# Fitting an antibody to an acidic site on a PB1 domain-containing protein

A surface crowded with carboxylates is difficult to cover, because each buried charge gives up water and needs a new partner. This site on a PB1 domain-containing protein from Biomphalaria combines acidic loops with a helical stretch that also carries aromatic side chains. The binder is an antibody Fv.

Target sequence: MDGSSYAAETSAEGYIKATVIYPNGTKNCRQLPLMDEDGDDMKISEIKTMLFDALPDYNPKDYNLVLIKDEGRFIAADTEGITDYFDQIYKDKYTITFEKREN

Starting design: VH: QVQLLESGGKLVKPGGSLRLSCAASGFTFKYYKDIWIRQAPGKGLEWISYISAPSGKTIYADSLMGRFTISRDNAKNSLYLQMNSLRTEDTAVYYCARREKGIDYRKGTIVIKDHWGQGTLVTVSS VL: DIVMTQSPLSLPVTPGEPASISCRSSQSLQTGAGKNYLEWYLQKPGQSPQLLIYLASNRASGVPDRFSGSGSGTDFTLKISRVEAEDAGVYYCMQTLQDPWTFGGGTKVEIK

Structure prediction before any mutation:
């Protein structure tokens, strides 16, 4: 886990941990990747697709990803990067839930 | 530290071709972009291209019109720029750079590190 | 492409005095979460460029704290609180929000 404990800086191979509350009411603790293979931040749309992998009856495009933090509640846009919302990586516990989008 | 060394710059006639090399050494984060940037004499910096690691995705400046190709040999830790159909306006110092993206564990924030070679001069003249 | 415009083009500064350099982008560099994908580079005479600031306000490793970046959206500023002789060179802003990445035209800082 802490292979980089000897330095303050490490590769962007890291992850965040989040409690995910799915639209069907189930909860799981998930590790979310920070970067894609291009070295760019994973997009919120990509995170939603990954999380909904186990929910074949649900379309991730119908839902907004909602981040619950101590500072409050944030609706994350599909086109934004994961590190735009989780810049205190490894230090915070996060809760992710979903709201069905209005048409 | 990552160290970069360009080579291959020389005088070439218009219409000619030239391949630049950039040898990298030292420890590198998993995620980085290798970048070519040029600077015409007395002018500013112009971004040319990058190639992403690990994916190998390439992006080019529009002004190149398909004349240049970036590539990387991971086994040799080397970056290349193949330049074809050279024009006098391609005269410049060509820099290679490696831009790493990592995490500061203590702050939980993104860290960007850059490394630059010393540049190699390409002169395109008849 | 996002066009980056810097001002002034040239900035003579007396050692020990502050300096301020402006960069404006043709479109917003800010994401919905409030991060701004703007970097500052310094090229000292006869040297390769070096990163000073990333994400508009974060100093790169080894950069003295007299350098600070600020701004958001389309307007960004690099400040040097007390200019030293070694700060002479050309300063460039660059956006990394979208491909292709683009540099500003540069600001030459000269020590009087």
């Amino acid at each position: 886990m802490d292979g980089s404990s000897y330095a303050a800086e490490t590769s962007a191979e890291g992850y965040i941990k989040a409690t995910v509350i799915y639209p069907n009411g189930t909860k799981n603790c998930r590790q979310l990747p920070l970067m894609d293979e291009d070295g760019d931040d994973m997009k919120i749309s990509e995170i939603k697709t990954m999380l909904f992998d186990a929910l074949p009856d649900y379309n991730p495009k119908d839902y907004n990803l909602v981040l619950i933090k101590d500072e409050g509640r944030f609706i994350a846009a599909d086109t934004e990067g994961i590190t735009d919302y989780f810049d205190q990586i490894y230090k915070d516990k996060y809760t992710i839930t979903f709201e069905k989008r209005e048409n | 530290q990552v160290q970069l060394l360009e080579s291959g710059g020389k005088l070439v006639k218009p219409g000619g071709s030239l391949r630049l090399s950039c040898a990298a050494s030292g420890f590198t984060f998993k995620y980085y972009k290798d970048i070519w940037i040029r600077q015409a004499p007395g002018k500013g910096l112009e971004w040319i291209s990058y190639i992403s690691a690990p994916s190998g995705k390439t992006i080019y400046a529009d002004s190149l019109m398909g004349r240049f190709t970036i590539s990387r040999d991971n086994a040799k830790n080397s970056l290349y720029l193949q330049m074809n159909s050279l024009r006098t306006e391609d005269t410049a110092v060509y820099y290679c750079a490696r831009r790493e993206k990592g995490i500061d564990y203590r702050k939980g924030t993104i860290v960007i590190k850059d490394h630059w070679g010393q540049g190699t001069l390409v002169t395109v003249s008849s | 492409d996002i066009v980056m415009t810097q001002s002034p083009l040239s900035l003579p500064v007396t050692p020990g005095e502050p300096a301020s350099i402006s960069c404006r982008s043709s479109q917003s560099l800010q994401t919905g979460a409030g991060k701004n994908y703007l970097e500052w580079y310094l090229q000292k005479p006869g040297q390769s460029p070096q990163l000073l600031i990333y994400l508009a306000s974060n100093r790169a490793s080894g950069v003295p704290d007299r350098f600070s970046g600020s701004g958001s959206g389309t307007d960004f500023t690099l400040k040097i609180s007390r200019v030293e002789a070694e700060d002479a060179g050309v300063y460039y802003c660059m956006q990394t929000l979208q491909d292709p990445w683009t540099f500003g035209g540069g600001t030459k800082v000269e020590i009087k």

Numbering is sequential along each chain. Every structure and outcome here is a model's prediction, and none is a laboratory measurement.

Initially, the heavy-chain loops meet the target around Ala8 to Glu13 and Leu34 to Asp41, while light-chain CDR-L1 meets target Glu80, Asp84 and Tyr85. Each candidate is built from and compared with the working design, the best so far.

## 1. Heavy-chain Tyr105 and Lys113

Mutating heavy-chain Tyr105 to Arg and Lys113 to Arg in CDR-H3 is predicted to be tolerated, with no clear gain. Tyr105 only grazes target Tyr90, whereas Arg105 lies against target Glu9, Ser11 and Tyr90 and forms a backbone hydrogen bond with Glu9. Arg113 loses the lysine's faint contact with that glutamate. Neither mutation is kept.

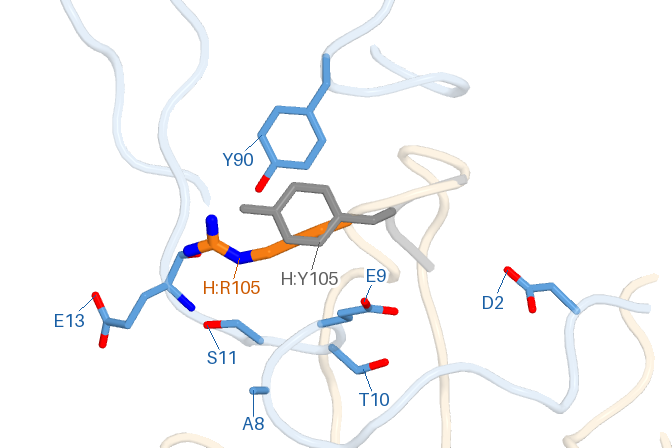
Heavy-chain Tyr105 to Arg, with the old side chain gray, the new one orange, and target residues including Glu9, Ser11 and Tyr90 blue. Only one of the repeated predictions is pictured each time, with dashes for its possible hydrogen bonds; the text follows the consensus of the predictions, so the two can differ.

## 2. Heavy-chain Lys101 and Tyr105, light-chain Lys35

Heavy-chain Lys101 to Tyr and Tyr105 to Ser, with light-chain Lys35 to Tyr, rank far worse. Heavy-chain Lys101 normally forms a salt bridge with target Asp41, and light-chain Lys35 rests against target Asp84. The candidate cannot be placed reliably, but removing positive charges beside these acids is a plausible cost.

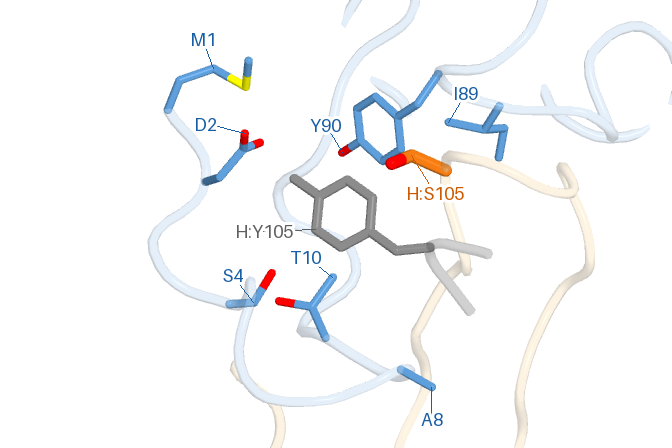
Heavy-chain Tyr105 to Ser, overlaid on the earlier pose near target Ile89 and Tyr90.

## 3. Heavy-chain Lys30 and Ile110, light-chain Tyr37

Predicted affinity decreases with heavy-chain Lys30 to Glu, heavy-chain Ile110 to Thr and light-chain Tyr37 to Phe. These reverse the charge paired with target Glu13, shrink the side chain against target Thr83 and remove the hydroxyl bonded to target Asp84. The new geometry is uncertain, and any of them could contribute.

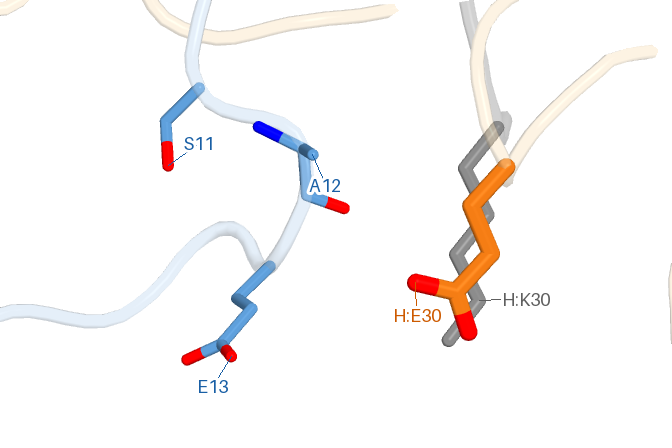
Heavy-chain Lys30 to Glu beside target Ser11, Ala12 and Glu13.

## 4. Heavy-chain Phe29, Tyr31 and Asp104

Heavy-chain Phe29 to Tyr, Tyr31 to Phe and Asp104 to Gly give a poorer predicted binder. In CDR-H1, Phe29 originally touches target Thr10 and Ser11, while Tyr31 spans target Ala12, Glu13, Met35 and Gly39. Removing Asp104 should ease repulsion from target Glu9, but shifted hydroxyls or a looser loop may outweigh that. No dependable structure settles it.

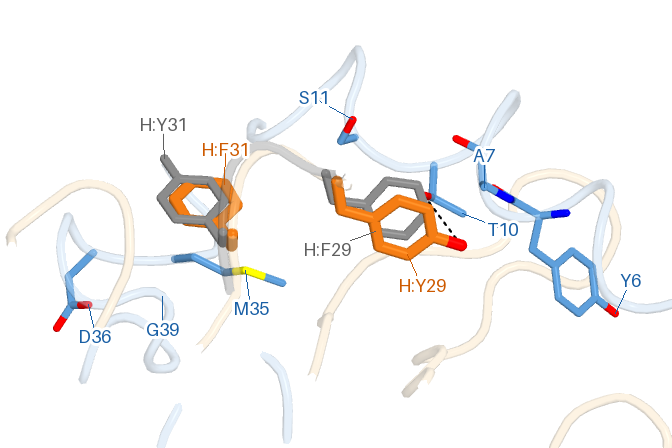
Heavy-chain Tyr31 to Phe and Phe29 to Tyr, with target Thr10, Ser11, Met35 and Gly39.

## 5. Heavy-chain Phe29 and Lys33

Pairing heavy-chain Phe29 to Tyr with Lys33 to Gly is expected to reduce affinity sharply. Lys33 forms a salt bridge with target Asp40 and a hydrogen bond to the backbone of target Asp38. Glycine cannot replace that charged side chain, a likely cost, although the new arrangement is unresolved.

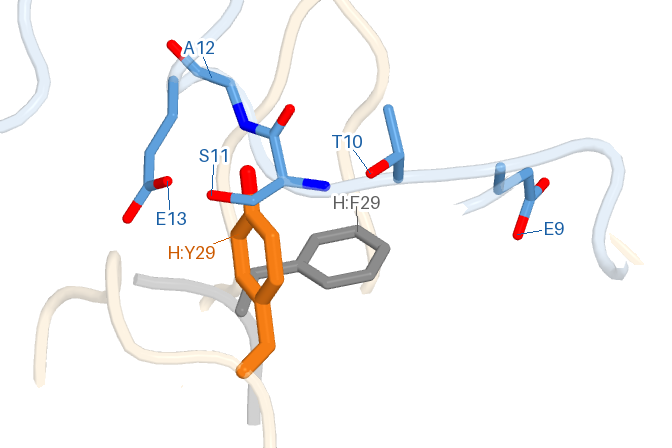
Heavy-chain Phe29 to Tyr, superimposed on the earlier pose near target Thr10 and Ser11.

## 6. Heavy-chain Ser55, Asp104 and Thr109

Heavy-chain Ser55 to Asn, Asp104 to Leu and Thr109 to Arg are predicted to be severely damaging. Ser55 in CDR-H2 hydrogen-bonds to target Glu37 and Asp38, where asparagine may fit poorly; Thr109 has no stable partner. No trustworthy pose emerges, even though the net charge now better complements the target.

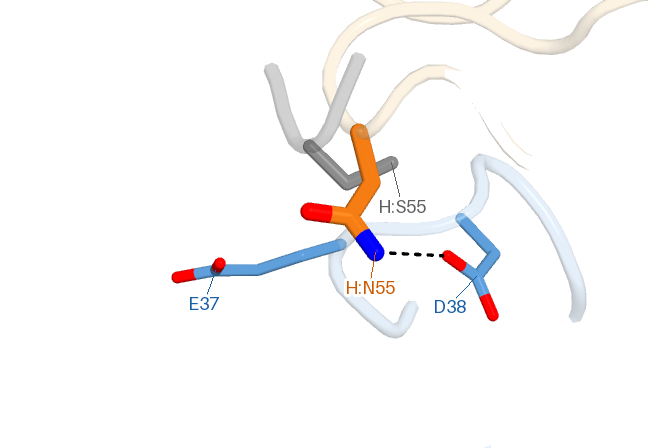
Heavy-chain Ser55 to Asn beside target Glu37 and Asp38.

## 7. Heavy-chain Ser52 and Tyr105, light-chain Lys35

The candidate carrying heavy-chain Ser52 to Asp, heavy-chain Tyr105 to Arg and light-chain Lys35 to Arg ranks far worse. Ser52 hydrogen-bonds to the backbone of target Asp38, so aspartate would face an acidic loop. Arg105 is tolerated in candidate 1, making this repulsion a reasonable suspect, but the placement is uncertain and the light-chain mutation may contribute.

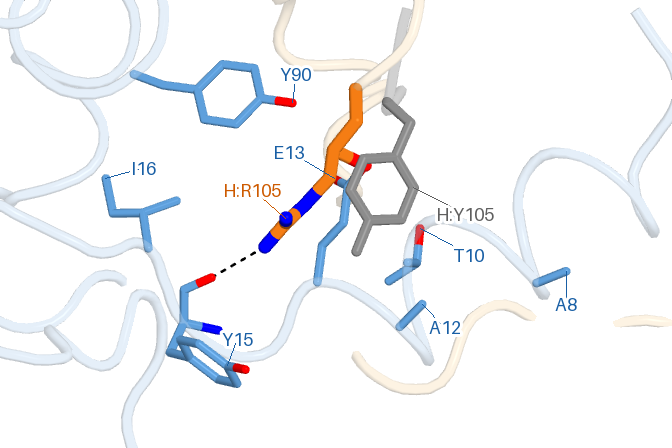
Heavy-chain Tyr105 to Arg, with target Glu13, Tyr15 and Tyr90.

## 8. Heavy-chain Ser52, Ala53 and Gly102

Predicted affinity decreases steeply with heavy-chain Ser52 to Gly, Ala53 to Asp and Gly102 to Ser. Ala53 skims target Glu37 to Gly39, and Gly102 skims target Ser11 and Ala12. Losing a hydroxyl and adding an acid near target Asp38 could both hurt, though the new contacts cannot be read reliably.

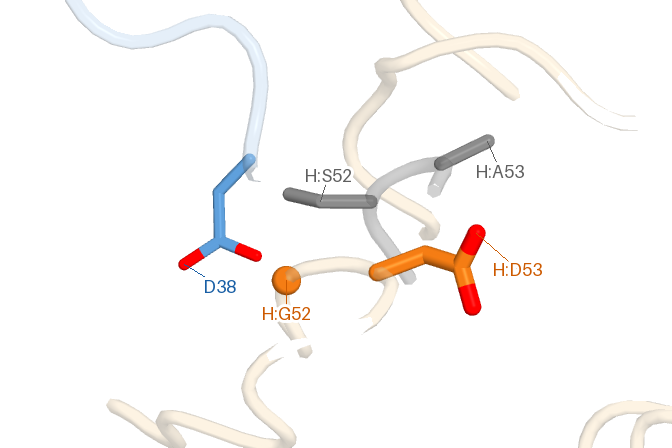
Heavy-chain Ala53 to Asp and Ser52 to Gly near target Asp38.

## 9. Heavy-chain Ile103 and Asp104

Heavy-chain Ile103 to Leu with Asp104 to Trp ranks worse. Ile103 sits against target Leu34, and altered branching beside a bulky indole may disturb the loop; the prediction is too uncertain to say. Again, a candidate lacking the acid near target Glu9 fails to improve.

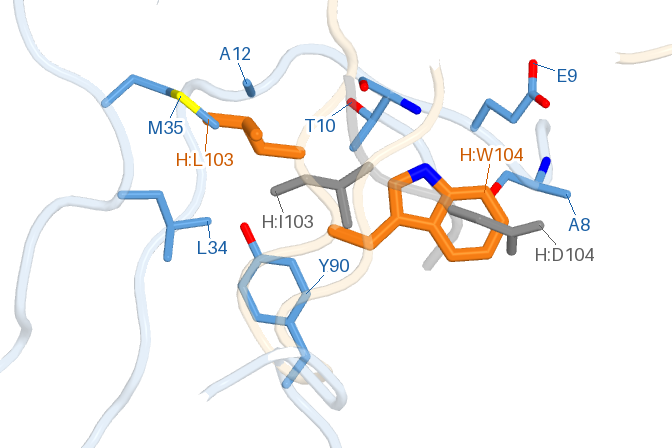
Heavy-chain Ile103 to Leu and Asp104 to Trp, overlaid on the earlier pose near target Glu9 and Leu34.

## 10. Heavy-chain Phe29 and Lys33

Heavy-chain Phe29 to Asp and Lys33 to Asn are expected to reduce affinity. Asp29 leaves target Thr10 and Ser11 and merely brushes target Met1, while Asn33 loses the lysine's links to target Asp38 and Asp40. The antibody shifts, and heavy-chain Ser55 gives up its backbone pairing with target Glu37. New contacts around target Asp38 apparently do not compensate.

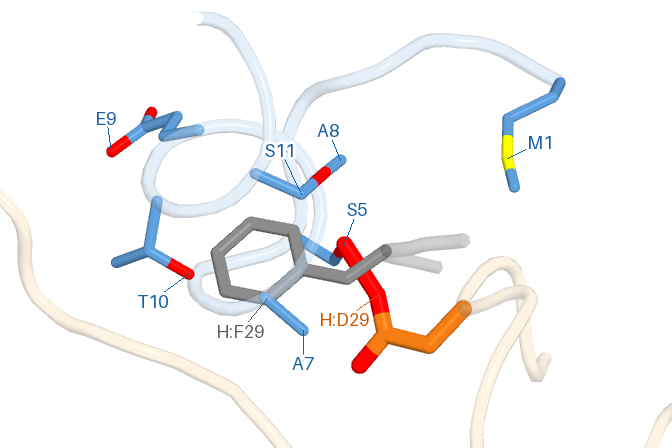
Heavy-chain Phe29 to Asp, with target Met1, Thr10 and Ser11.

## 11. Heavy-chain Phe29 and Lys33

Heavy-chain Phe29 to Glu and Lys33 to Gln make a much poorer predicted binder. No clear pose is found, but these longer side chains restore neither the ring against target Thr10 nor the charge facing target Asp40. Either loss may matter.

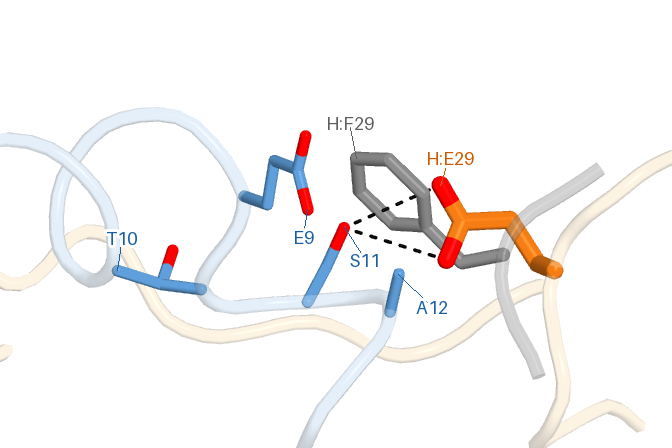
Heavy-chain Phe29 to Glu near target Glu9 to Ala12.

## 12. Heavy-chain Phe29 and Ile110, light-chain Thr31

Heavy-chain Phe29 to Tyr and Ile110 to Tyr, with light-chain Thr31 to Tyr, leave predicted affinity about unchanged. Heavy-chain Tyr29 bonds to the backbone of target Glu9. Tyr110 extends beyond isoleucine's contact with target Thr83 to reach Met35 and Asp41, hydrogen-bonding to Asp41 and Thr83.

Light-chain Tyr31 trades target Asp84 for Lys43 and the Thr79 backbone. Its loop gains a salt bridge to target Asp41 but loses backbone bonds to target Glu80. Gains and losses seem to cancel, and the starting sequence remains the working design.

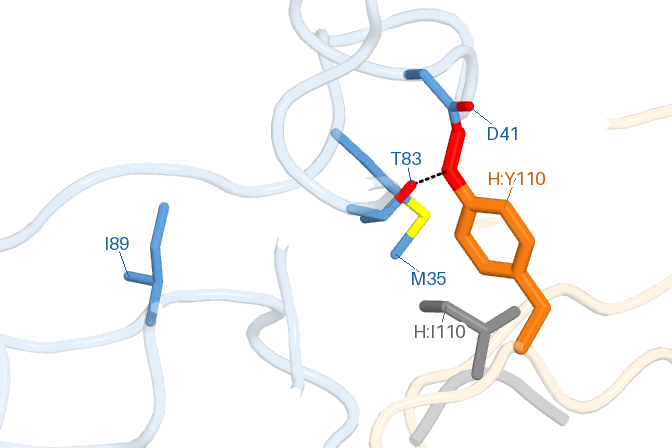
Heavy-chain Ile110 to Tyr among target Met35, Asp41 and Thr83.

## 13. Heavy-chain Ile103 and Thr109

Heavy-chain Ile103 to Asn with Thr109 to Trp is predicted to be damaging. A polar amide replaces the hydrocarbon against target Leu34, and a large ring appears where threonine has no lasting contact. Lost hydrophobic packing is plausible, but there is no reliable structure to confirm it.

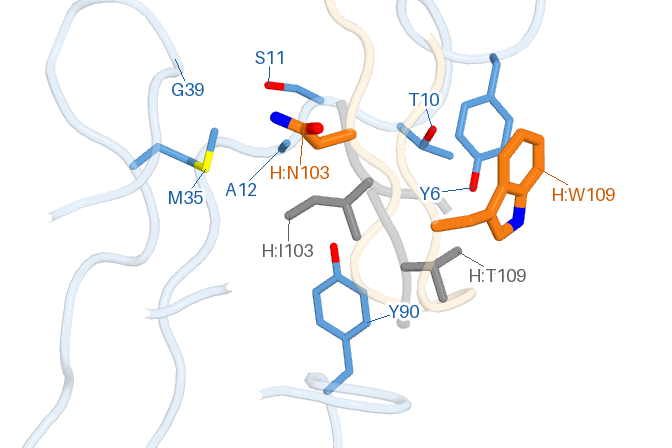
Heavy-chain Ile103 to Asn and Thr109 to Trp, with target Ala12, Met35 and Tyr90.

## 14. Heavy-chain Ser52 and Gly102

Heavy-chain Ser52 to Asn and Gly102 to Leu are expected to enhance affinity. Asn52 keeps the bond to the backbone of target Asp38 and adds one to target Asp40, as a longer neutral donor can. Leu102 rests against target Glu9, where glycine offers no side chain.

Heavy-chain Lys57 gains a salt bridge to target Asp40 and heavy-chain Lys101 a hydrogen bond to target Thr83, while some contacts with target Glu37 disappear. Either mutation may drive the gain, and both enter the working design.

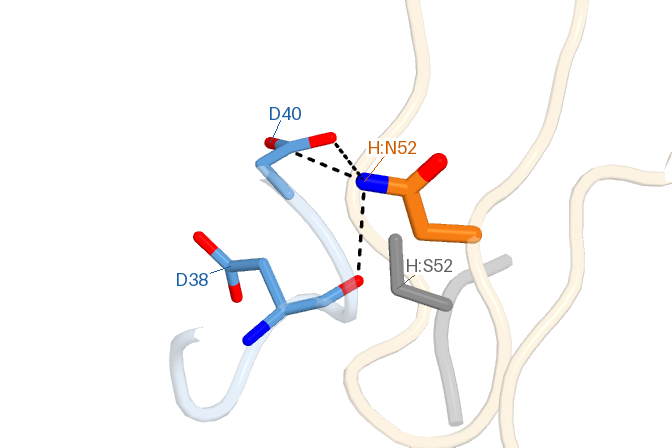
Heavy-chain Ser52 to Asn beside target Asp38 and Asp40.

## 15. Heavy-chain Asn52, light-chain Ala33

Heavy-chain Asn52 to Tyr with light-chain Ala33 to Val ranks far worse. Tyr52 still bonds to target Asp40 but releases the Asp38 backbone. Val33 adds contact with target Phe74 but loses backbone bonds to target Glu80 and Tyr85, and light-chain Thr31 lets go of target Asp84. Extra bulk may be displacing polar contacts, and neither mutation is kept.

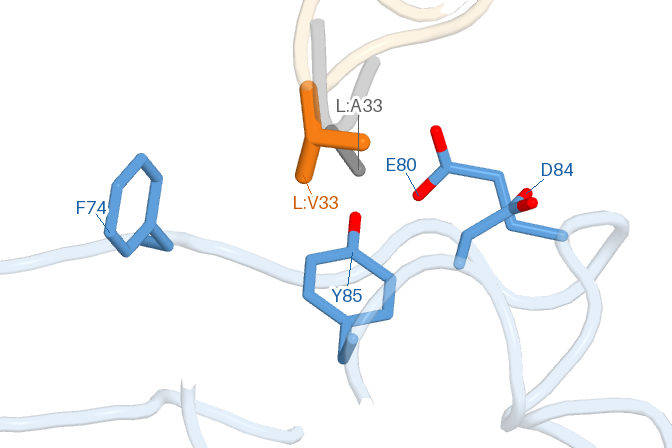
Light-chain Ala33 to Val among target Phe74, Glu80, Asp84 and Tyr85.

## 16. Heavy-chain Ile103 and Lys113, light-chain Thr31

Predicted affinity increases with heavy-chain Ile103 to Val, heavy-chain Lys113 to Arg and light-chain Thr31 to Asn. Light-chain Asn31 hydrogen-bonds to target Glu80 and Asp84, where threonine reaches only Asp84. Heavy-chain Val103 keeps target Phe86 but leaves Leu34, and heavy-chain Leu102 settles against target Ala12.

Arg113 loses the salt bridge that lysine by now makes with target Glu9, and heavy-chain Lys30 loses its own with target Glu13. The amide's wider reach may help offset these losses, but no mutation is isolated. All three are carried forward.

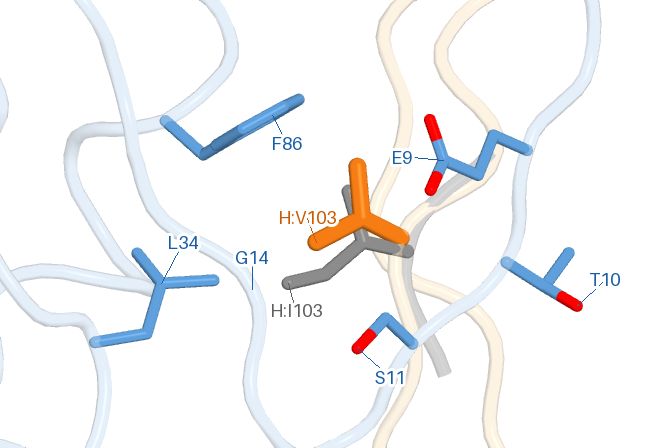
Heavy-chain Ile103 to Val, with target Leu34 and Phe86.

## What the predictions favor

Candidate 16 is the best overall and ranks far better than the start, with a moderately confident predicted interface. It carries heavy-chain Asn52, Leu102, Val103 and Arg113, and light-chain Asn31.

Final design: VH: QVQLLESGGKLVKPGGSLRLSCAASGFTFKYYKDIWIRQAPGKGLEWISYINAPSGKTIYADSLMGRFTISRDNAKNSLYLQMNSLRTEDTAVYYCARREKLVDYRKGTIVIRDHWGQGTLVTVSS VL: DIVMTQSPLSLPVTPGEPASISCRSSQSLQNGAGKNYLEWYLQKPGQSPQLLIYLASNRASGVPDRFSGSGSGTDFTLKISRVEAEDAGVYYCMQTLQDPWTFGGGTKVEIK

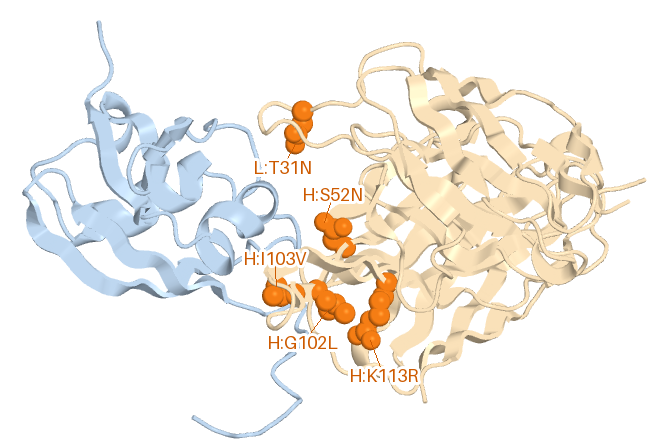
The final complex, with the target pale blue, the binder pale orange and side chains that differ from the start as orange spheres.

At the acidic loop, the predictions favor positive charges beside compact neutral donors: heavy-chain Lys33 and Lys57 pair with target Asp40, heavy-chain Lys101 pairs with target Asp41, and heavy-chain Asn52 and Ser55 bond to target Asp38. On the light-chain side, Asn31 and Tyr37 supply hydrogen bonds to target Asp84, and Lys35 pairs with target Asp87.

For packing, they favor aromatic heavy-chain Phe29 and Tyr31 against target Thr10 and Met35, respectively, and aliphatic heavy-chain Leu102 against target Ala12. Heavy-chain Val103, Tyr105 and Ile110 gather around target Phe86, though the latter two positions tolerate other large side chains in the starting design.

Because the mutations come in groups, the cautions are inferences. The predictions disfavor removing the lysines facing target Asp40 and Asp41, adding acids near target carboxylates, making heavy-chain position 103 polar, and crowding heavy-chain position 52 together with light-chain position 33.